The target is bleomycin resistance protein: MERKSHLLKGIPVLASLNIKKTVDFYQTKLGFNRLGYLDDNYAVIARDNFVVHFWKCNDKIHPENTSCYVDVEDIDTLYKELKTFGVIHPNGTLKNHPYGMREFAILDLDGNLIKFGQEIEN

The starting nanobody (VHH), numbered sequentially along the chain: QVQLVESGGGLVQAGGSLRLSCAASGSTSSINSMGWYRQAPGKQRDFLAVIYRDGSTYYADSVKGRFTISRDNAKNTAYLQMNSLKVEDTAVYYCAAIINPLYIDLYWGQGTQVTVSS

Structure prediction before any mutation:
């Protein structure tokens, strides 16, 4: 019997200048309260269904040029939550876009860009 | 399938100590690491400590130096020794077992209440 391969999910791998500080930031500011693999050079953390990895880098060019996009349910509630921690990207406040998405963005402590989006109904 | 049962919670005076236990049963050979989390009323569940199969450990800053995680592989049990307890340590404490740490595929216990009085 011939087997078929399947891609299951994508997991972004972002860059970190200090793994411990990145984990603390994501836990306290972004609510990433589930912790998987962890050592001084690599971390795996999650919030809800979203899992993210971090590799330890030695140059800020890496996190400053790395980004990911996260599909969100109830983006308005998430925005209000994250706004209270002061992490919203100054040019990435919550708004509707002509391609049918409502979006905002944050920068983490090292400059990784995380974009959040929700499909606009009708 | 893995089942986790926490024990050792209770009422303790500030400055005191408690030792929590988490007994794992079922497919315990698949467990990569065991950890402790807590949830205070109205708060998110917060990470506290994790111990990996090789014995290495990691602690949240809020409990580093006061809490110690350990495990007894023969009994499939993880422990959390909590010293110098503060009122803000009051919470339900949860044990977690991680099977695949790259996807954070984990099992939770039912929780044990810890109450620290002043």
């Amino acid at each position: 019997m011939e087997r078929k391969s399947h891609l299951l999910k994508g997991i972004p791998v972002l860059a970190s200048l200090n793994i411990k500080k990145t984990v603390d930031f994501y836990q306290t500011k972004l609510g990433f309260n589930r912790l998987g693999y962890l050592d001084d050079n690599y971390a795996v953390i999650a919030r809800d269904n979203f899992v993210v990895h971090f590799w330890k880098c030695n140059d800020k060019i890496h996190p400053e040029n790395t980004s990911c996009y996260v599909d969100v349910e109830d983006i308005d509630t998430l925005y209000k939550e994250l706004k209270t921690f002061g992490v919203i990207h100054p040019n990435g406040t919550l708004k509707n876009h002509p391609y049918g998405m409502r979006e905002f963005a944050i920068l983490d402590l090292d400059g990784n860009l995380i974009k959040f989006g929700q499909e606009i109904e009708n | 399938q893995v089942q986790l049962v926490e024990s050792g919670g209770g009422l303790v005076q500030a400055g005191g100590s408690l030792r929590l236990s988490c007994a794992a049963s079922g497919s315990t050979s698949s467990i990569n690491s065991m950890g402790w989390y807590r949830q205070a009323p109205g708060k998110q569940r917060d990470f506290l400590a994790v111990i990996y199969r090789d014995g290495s450990t990691y602690y949240a800053d809020s409990v580093k130096g006061r809490f110690t995680i350990s495990r007894d592989n023969a009994k499939n049990t993880a422990y959390l020794q909590m010293n110098s307890l503060k009122v803000e340590d009051t919470a339900v404490y949860y044990c977690a077992a991680i099977i695949n740490p790259l996807y954070i595929d984990l099992y939770w216990g039912q929780g044990t209440q810890v109450t620290v009085s002043s």

All structures and binding effects here are computed predictions, and none has been tested experimentally.

## Variant 1

Y58H + I98F + L102F is predicted to be harmful. In the starting baseline, Y58 in CDR2 rests on target L35 and L38. In CDR3, I98 grazes target L35 and G36, and L102 meets target H53 through packing and a backbone hydrogen bond. The variant has no reliable pose, so the cause is unresolved.

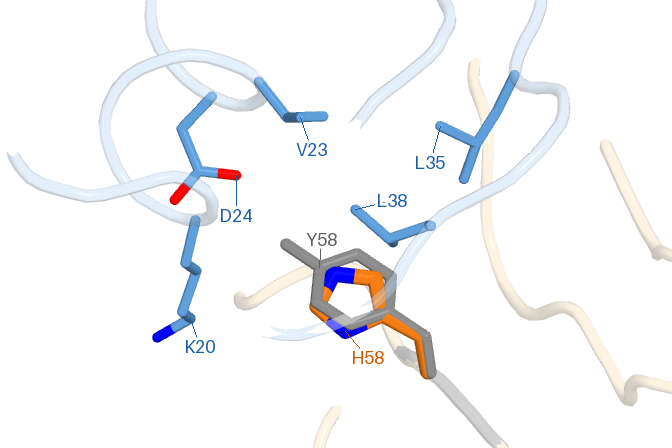
Y58H overlaid on the baseline pose near target L35 and L38, with the old side chain gray, the new one orange and target residues blue. Only one of the repeated predictions is pictured each time, with dashes for its possible hydrogen bonds; the description keeps to bonds found in a majority of the models.

## Variant 2

Y52F + P101I leaves predicted affinity about level, and the baseline stays. Position 52 loses its hydroxyl and its hydrogen bond to the target G36 backbone, and its packing moves from target L38 to Y37. I101 still touches target G36 and Y37 but lacks proline's backbone hydrogen bond with the latter. A new contact between binder I104 and target V51 may partly compensate.

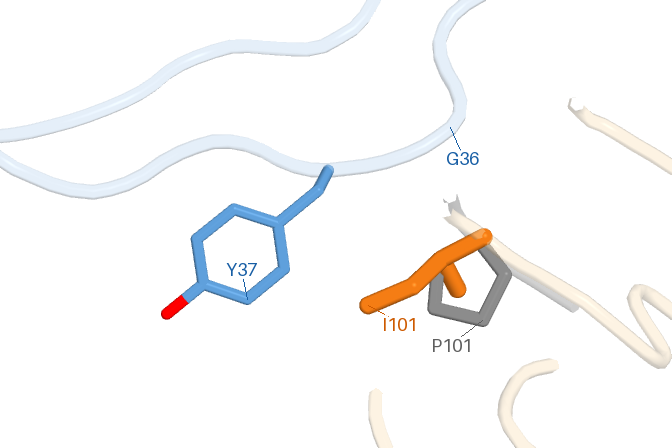
P101I beside target G36 and Y37.

## Variant 3

Predicted affinity increases with Y58V + P101V, which becomes the baseline. V58 keeps the contacts with target L35 and L38, a natural match for an aliphatic side chain. V101 keeps those with target G36 and Y37, including the backbone hydrogen bond. These unchanged partners explain neither the gain nor which mutation supplies it.

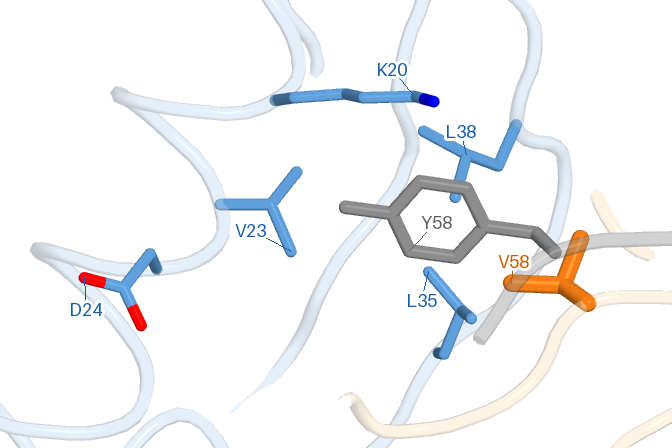
Y58V near target K20, V23, L35 and L38.

## Variant 4

Y52H + Y103V + I104V is strongly disfavored by the calculation. In the baseline, Y52 hydrogen-bonds to target G36, Y103 leans on target I11, and I104 nestles among target R34, G36, V44, I45 and A46. Shrinking all three side chains may remove too much contact, but the variant gives no dependable pose to check.

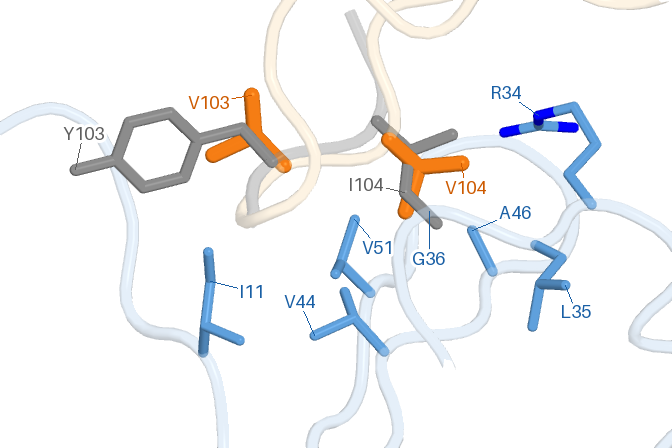
I104V and Y103V with target I11, G36, V44 and A46.

## Variant 5

Y52L + I104V is expected to hurt badly. Leucine cannot replace tyrosine's hydrogen bond to target G36, and valine offers one less carbon to the patch around target V44 and A46. No convincing pose emerges, even with binder Y103 retained, and the two effects cannot be separated.

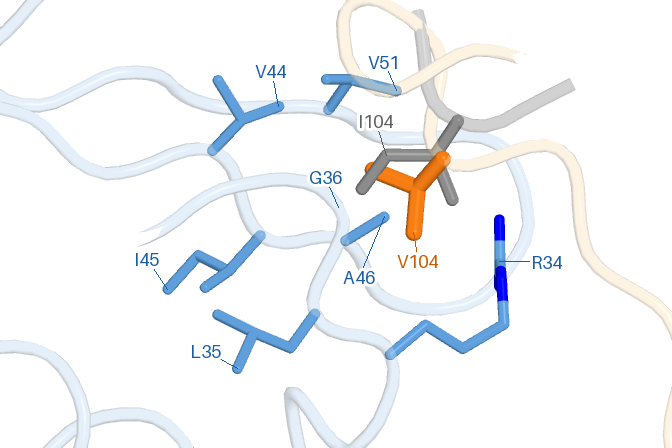
I104V against target R34, G36, V44, I45 and A46.

## Variant 6

With L102K + Y103N, predicted affinity decreases sharply. The side chains that lie against target H53 and I11 become charged and polar, respectively. This stretch of CDR3 may need nonpolar surface, although the variant's placement is too uncertain to show what is lost.

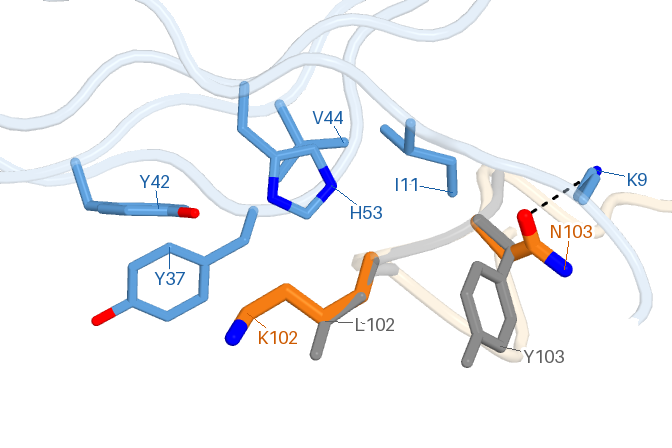
L102K and Y103N near target I11, Y37 and H53.

## Variant 7

The reversion V101P is predicted to be harmful. Baseline V101 contacts target G36 and Y37 and pairs with the latter's backbone, while the proline variant has no trustworthy pose. As a single mutation, it shows that valine at 101 contributes when V58 is present.

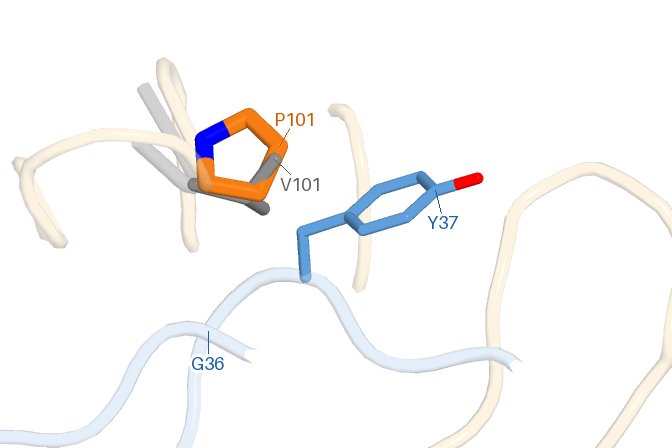
V101P next to target G36 and Y37.

## Variant 8

L106M is favored by the calculation and joins the baseline. Leucine at this CDR3 position only brushes target R34, whereas methionine packs against it. The longer, flexible side chain probably reaches the arginine more easily.

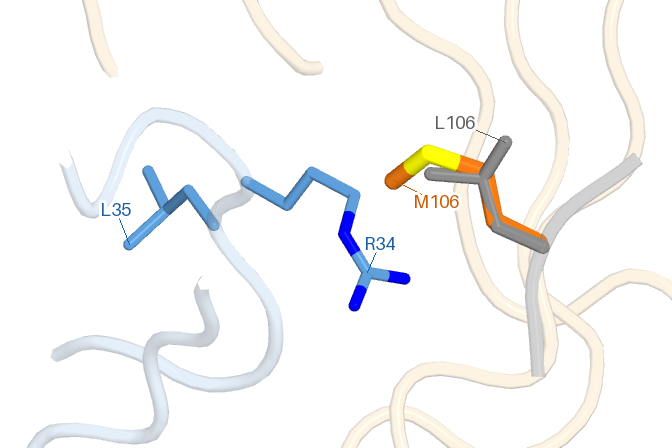
L106M beside target R34 and L35.

## Variant 9

L102I is predicted to be harmless, but brings no gain and is not kept. The backbone hydrogen bond to target H53 survives, while packing on that histidine disappears, as does the contact of binder Y103 with target I11. Both packing contacts appear dispensable here.

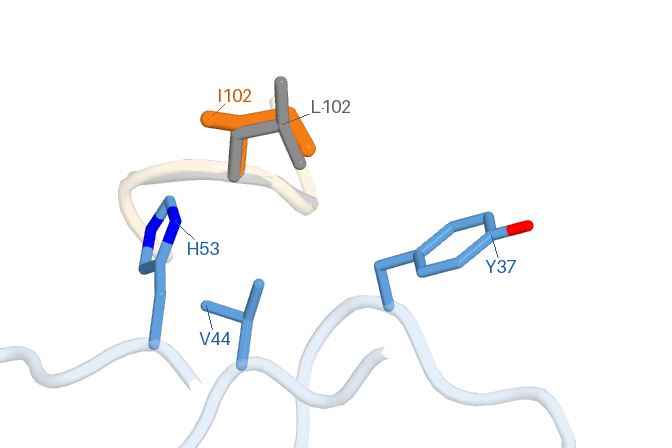
L102I with target Y37, V44 and H53.

## Variant 10

V58Y + L102I causes a large decrease in predicted affinity. Y58 touches target L38 and D39, losing valine's contact with target L35. I102 again keeps only its hydrogen bond to target H53. Binder Y37 leaves target R34 and binder Y103 leaves target I11, although I104 gains a backbone hydrogen bond to target R34 and packing on target L35. Since L102I alone is neutral, tyrosine at 58 seems to fit poorly in this background.

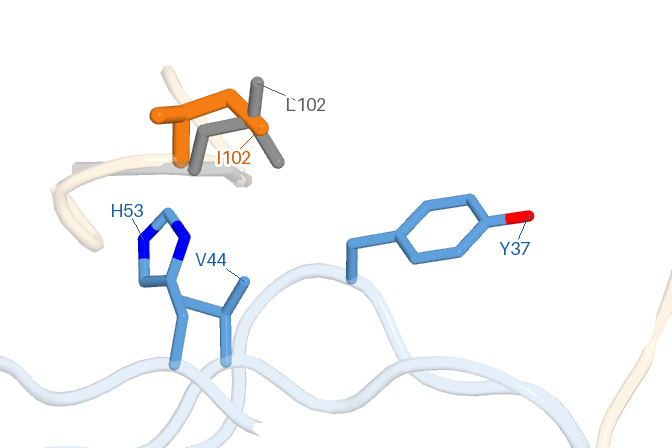
L102I, in the double mutant, near target Y37, V44 and H53.

## Variant 11

V58Y + L102I + I104V is disfavored by the calculation, though less severely than variant 10. Y58 now meets target K20 and L38, and I102 both packs against and hydrogen-bonds to target H53. V104 loses target V44 and I45 but gains target L35 and a backbone hydrogen bond to target R34. Binder Y37 again loses target R34. Valine at 104 softens the loss here, so it is not harmful in every setting.

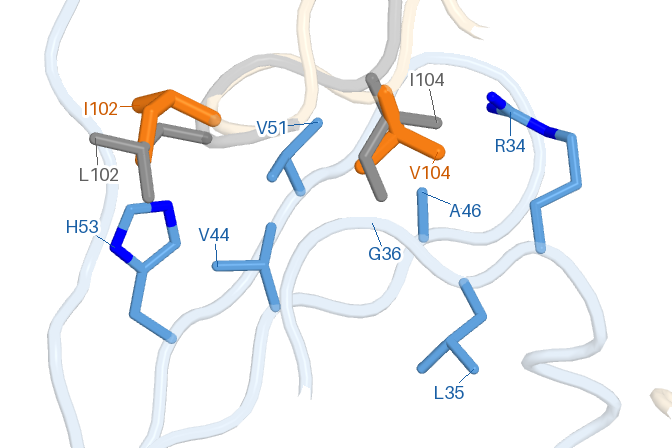
I104V and L102I among target R34, V44, A46 and H53.

## Variant 12

I98V + V101I is expected to hurt. Position 98, already marginal, retains only a faint contact with target L35. I101 loses the backbone hydrogen bond with target Y37, as in variant 2, which is a plausible cause. New contacts from binder Y52 to target Y37 and from the binder I104 backbone to target R34 do not make up the difference.

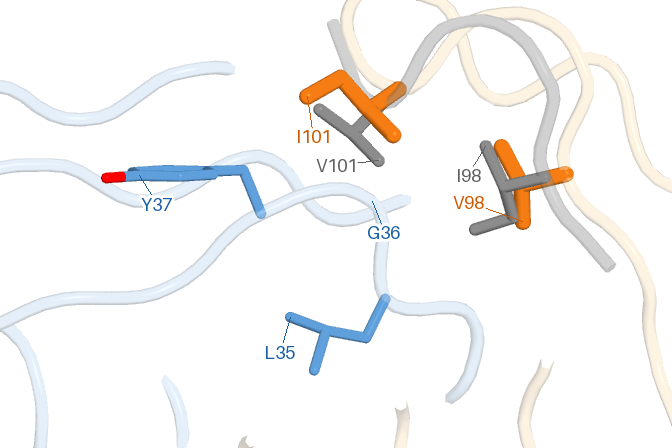
V101I and I98V along target L35, G36 and Y37.

## Variant 13

V58M + I104Y is predicted to be very harmful, and no reliable pose results. Baseline V58 sits on target L35 and L38, while I104 fits against the target strands carrying G36 and V44. A tyrosine ring may be too bulky there, though methionine at 58 could also contribute.

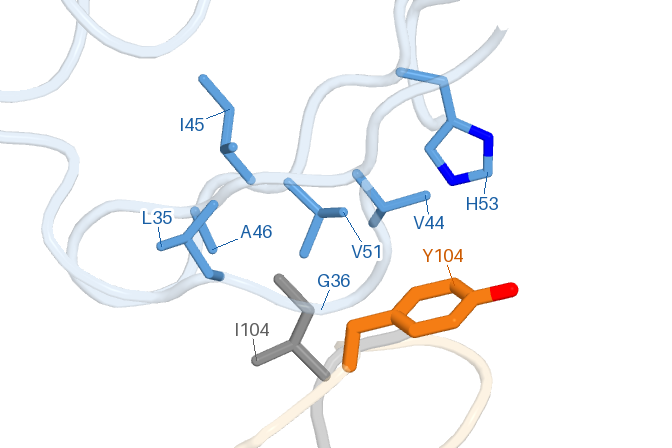
I104Y facing target G36, V44, A46 and V51.

## Variant 14

Predicted affinity falls steeply with V58A + L102P + I104K. Alanine offers less surface to target L35 and L38, proline constrains the backbone that bonds to target H53, and lysine brings charge to a largely nonpolar patch beside target R34. Any of these could matter, and there is no credible pose to distinguish them.

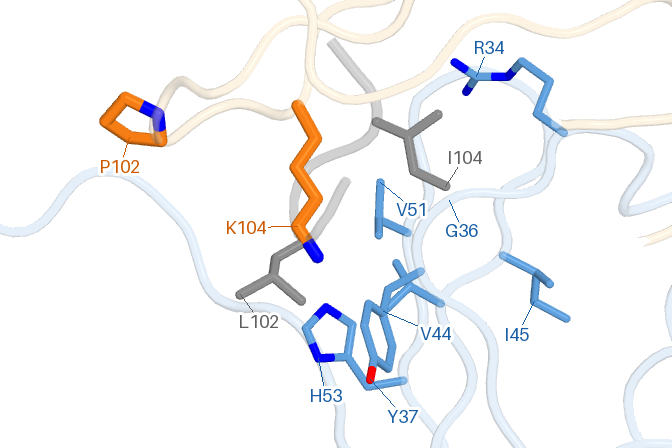
I104K and L102P overlaid on the baseline pose near target R34, V44 and H53.

## Variant 15

The calculation disfavors V101I + Y103F. F103 preserves the contact with target I11, while I101 stays against target G36 and Y37 without the backbone hydrogen bond. That recurring loss points toward position 101, although an effect of removing the Y103 hydroxyl is not excluded.

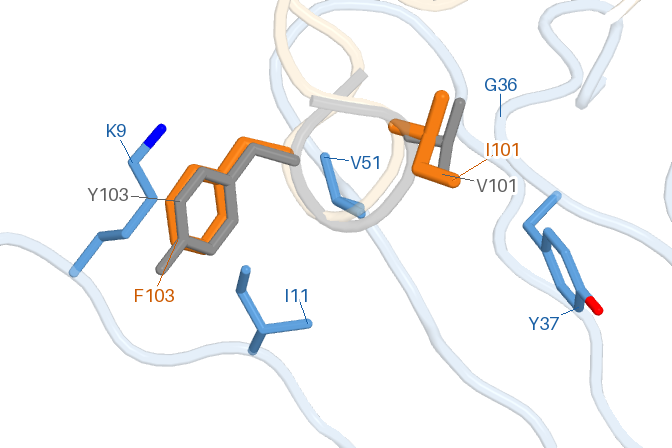
V101I and Y103F with target I11, G36 and Y37.

## Variant 16

V101P, now with M106 present, again decreases predicted affinity. Proline keeps the packing on target G36 and Y37 and the backbone hydrogen bond, and binder I104 even adds a hydrogen bond to target R34. The contacts do not explain the preference for valine.

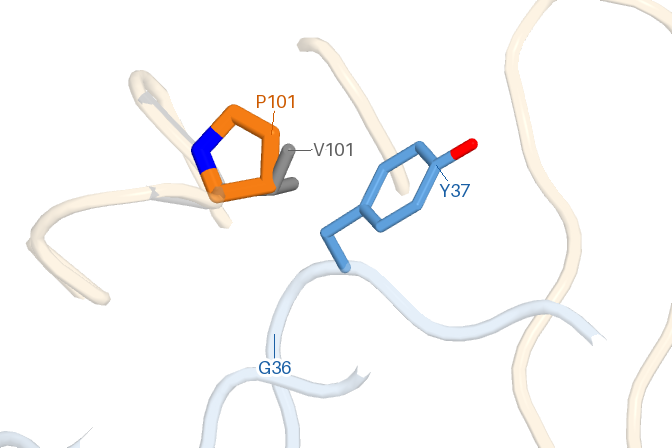
V101P, in the M106 background, beside target G36 and Y37.

## Variant 17

T28V + L102T + I104F is expected to hurt greatly. T28 in CDR1 has no steady target contact, whereas L102 lies on target H53 and I104 on the patch around target V44. The pose is unresolved, but the result echoes variant 13 and suggests that an aromatic ring crowds position 104.

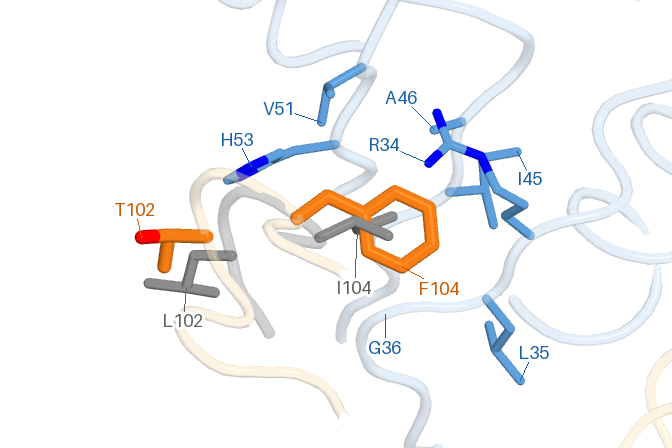
I104F and L102T near target G36, I45, A46 and H53.

## Variant 18

V58Y + L102I + Y103L is predicted to be helpful and becomes the baseline. Y58 keeps target L35 and L38 and extends to target K20 and V23. I102 shifts its packing from target H53 to target Y37 while keeping its backbone hydrogen bond. L103 only grazes target I11 and V51, and framework F47 gains target Q27.

Y103L is the sole difference from variant 10, and it turns a large predicted loss into a gain. Since leucine itself touches little, its smaller size may let the binder settle so that Y58 fits better.

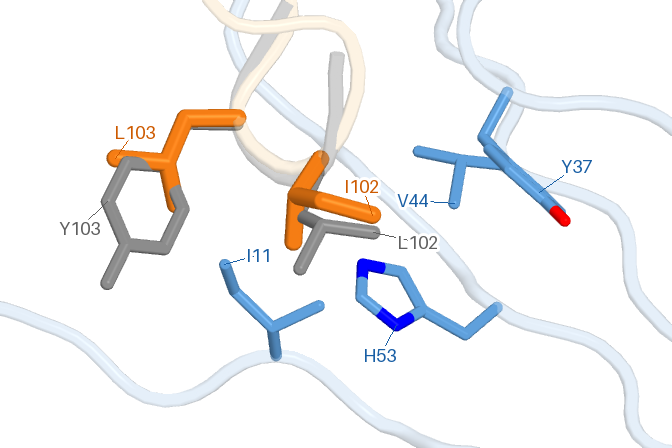
L102I and Y103L with target I11, Y37, V44 and H53.

## Final design and target preferences

Variant 18 is the best overall and carries P101V + L102I + Y103L + L106M relative to the start, with position 58 back to tyrosine. It is predicted to bind far better than the starting nanobody, with moderate confidence in the modeled interface.

Final sequence: QVQLVESGGGLVQAGGSLRLSCAASGSTSSINSMGWYRQAPGKQRDFLAVIYRDGSTYYADSVKGRFTISRDNAKNTAYLQMNSLKVEDTAVYYCAAIINVILIDMYWGQGTQVTVSS

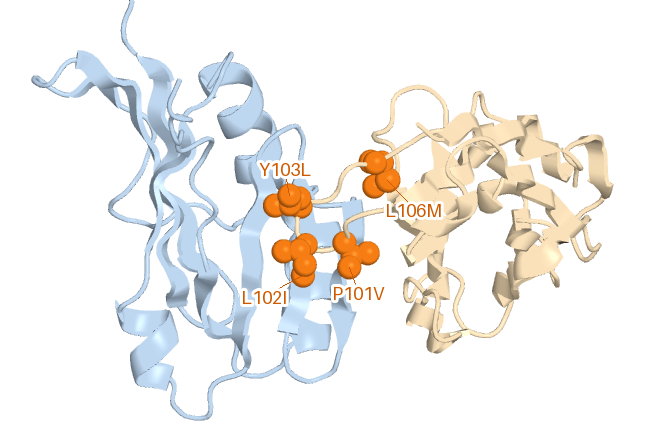
The final complex, with the target pale blue, the binder pale orange and side chains that differ from the start as orange spheres.

The predictions favor an aliphatic CDR3 laid against the target's strands. Binder I104 reaches across target R34, G36, V44, I45 and A46. Valine is preferred at 101, pairing with the target Y37 backbone. Leucine or isoleucine at 102 keeps the hydrogen bond to target H53, and methionine at 106 reaches target R34.

In CDR2, position 58 covers target L35 and L38, and the favored residue depends on CDR3: valine alongside Y103, or tyrosine alongside I102 and L103. Binder Y52 hydrogen-bonds to target G36, though phenylalanine is tolerated in one combination. The unmutated framework adds Y37 and W108 against target R34, F47 against target Q27 and L35, and a hydrogen bond from R45 to target N33.

The predictions argue against replacing V101 with proline and, less directly, isoleucine. They also disfavor aromatic or charged residues at 104, polar residues at 102 and 103, and histidine or leucine at 52, though that evidence comes only from combined mutations.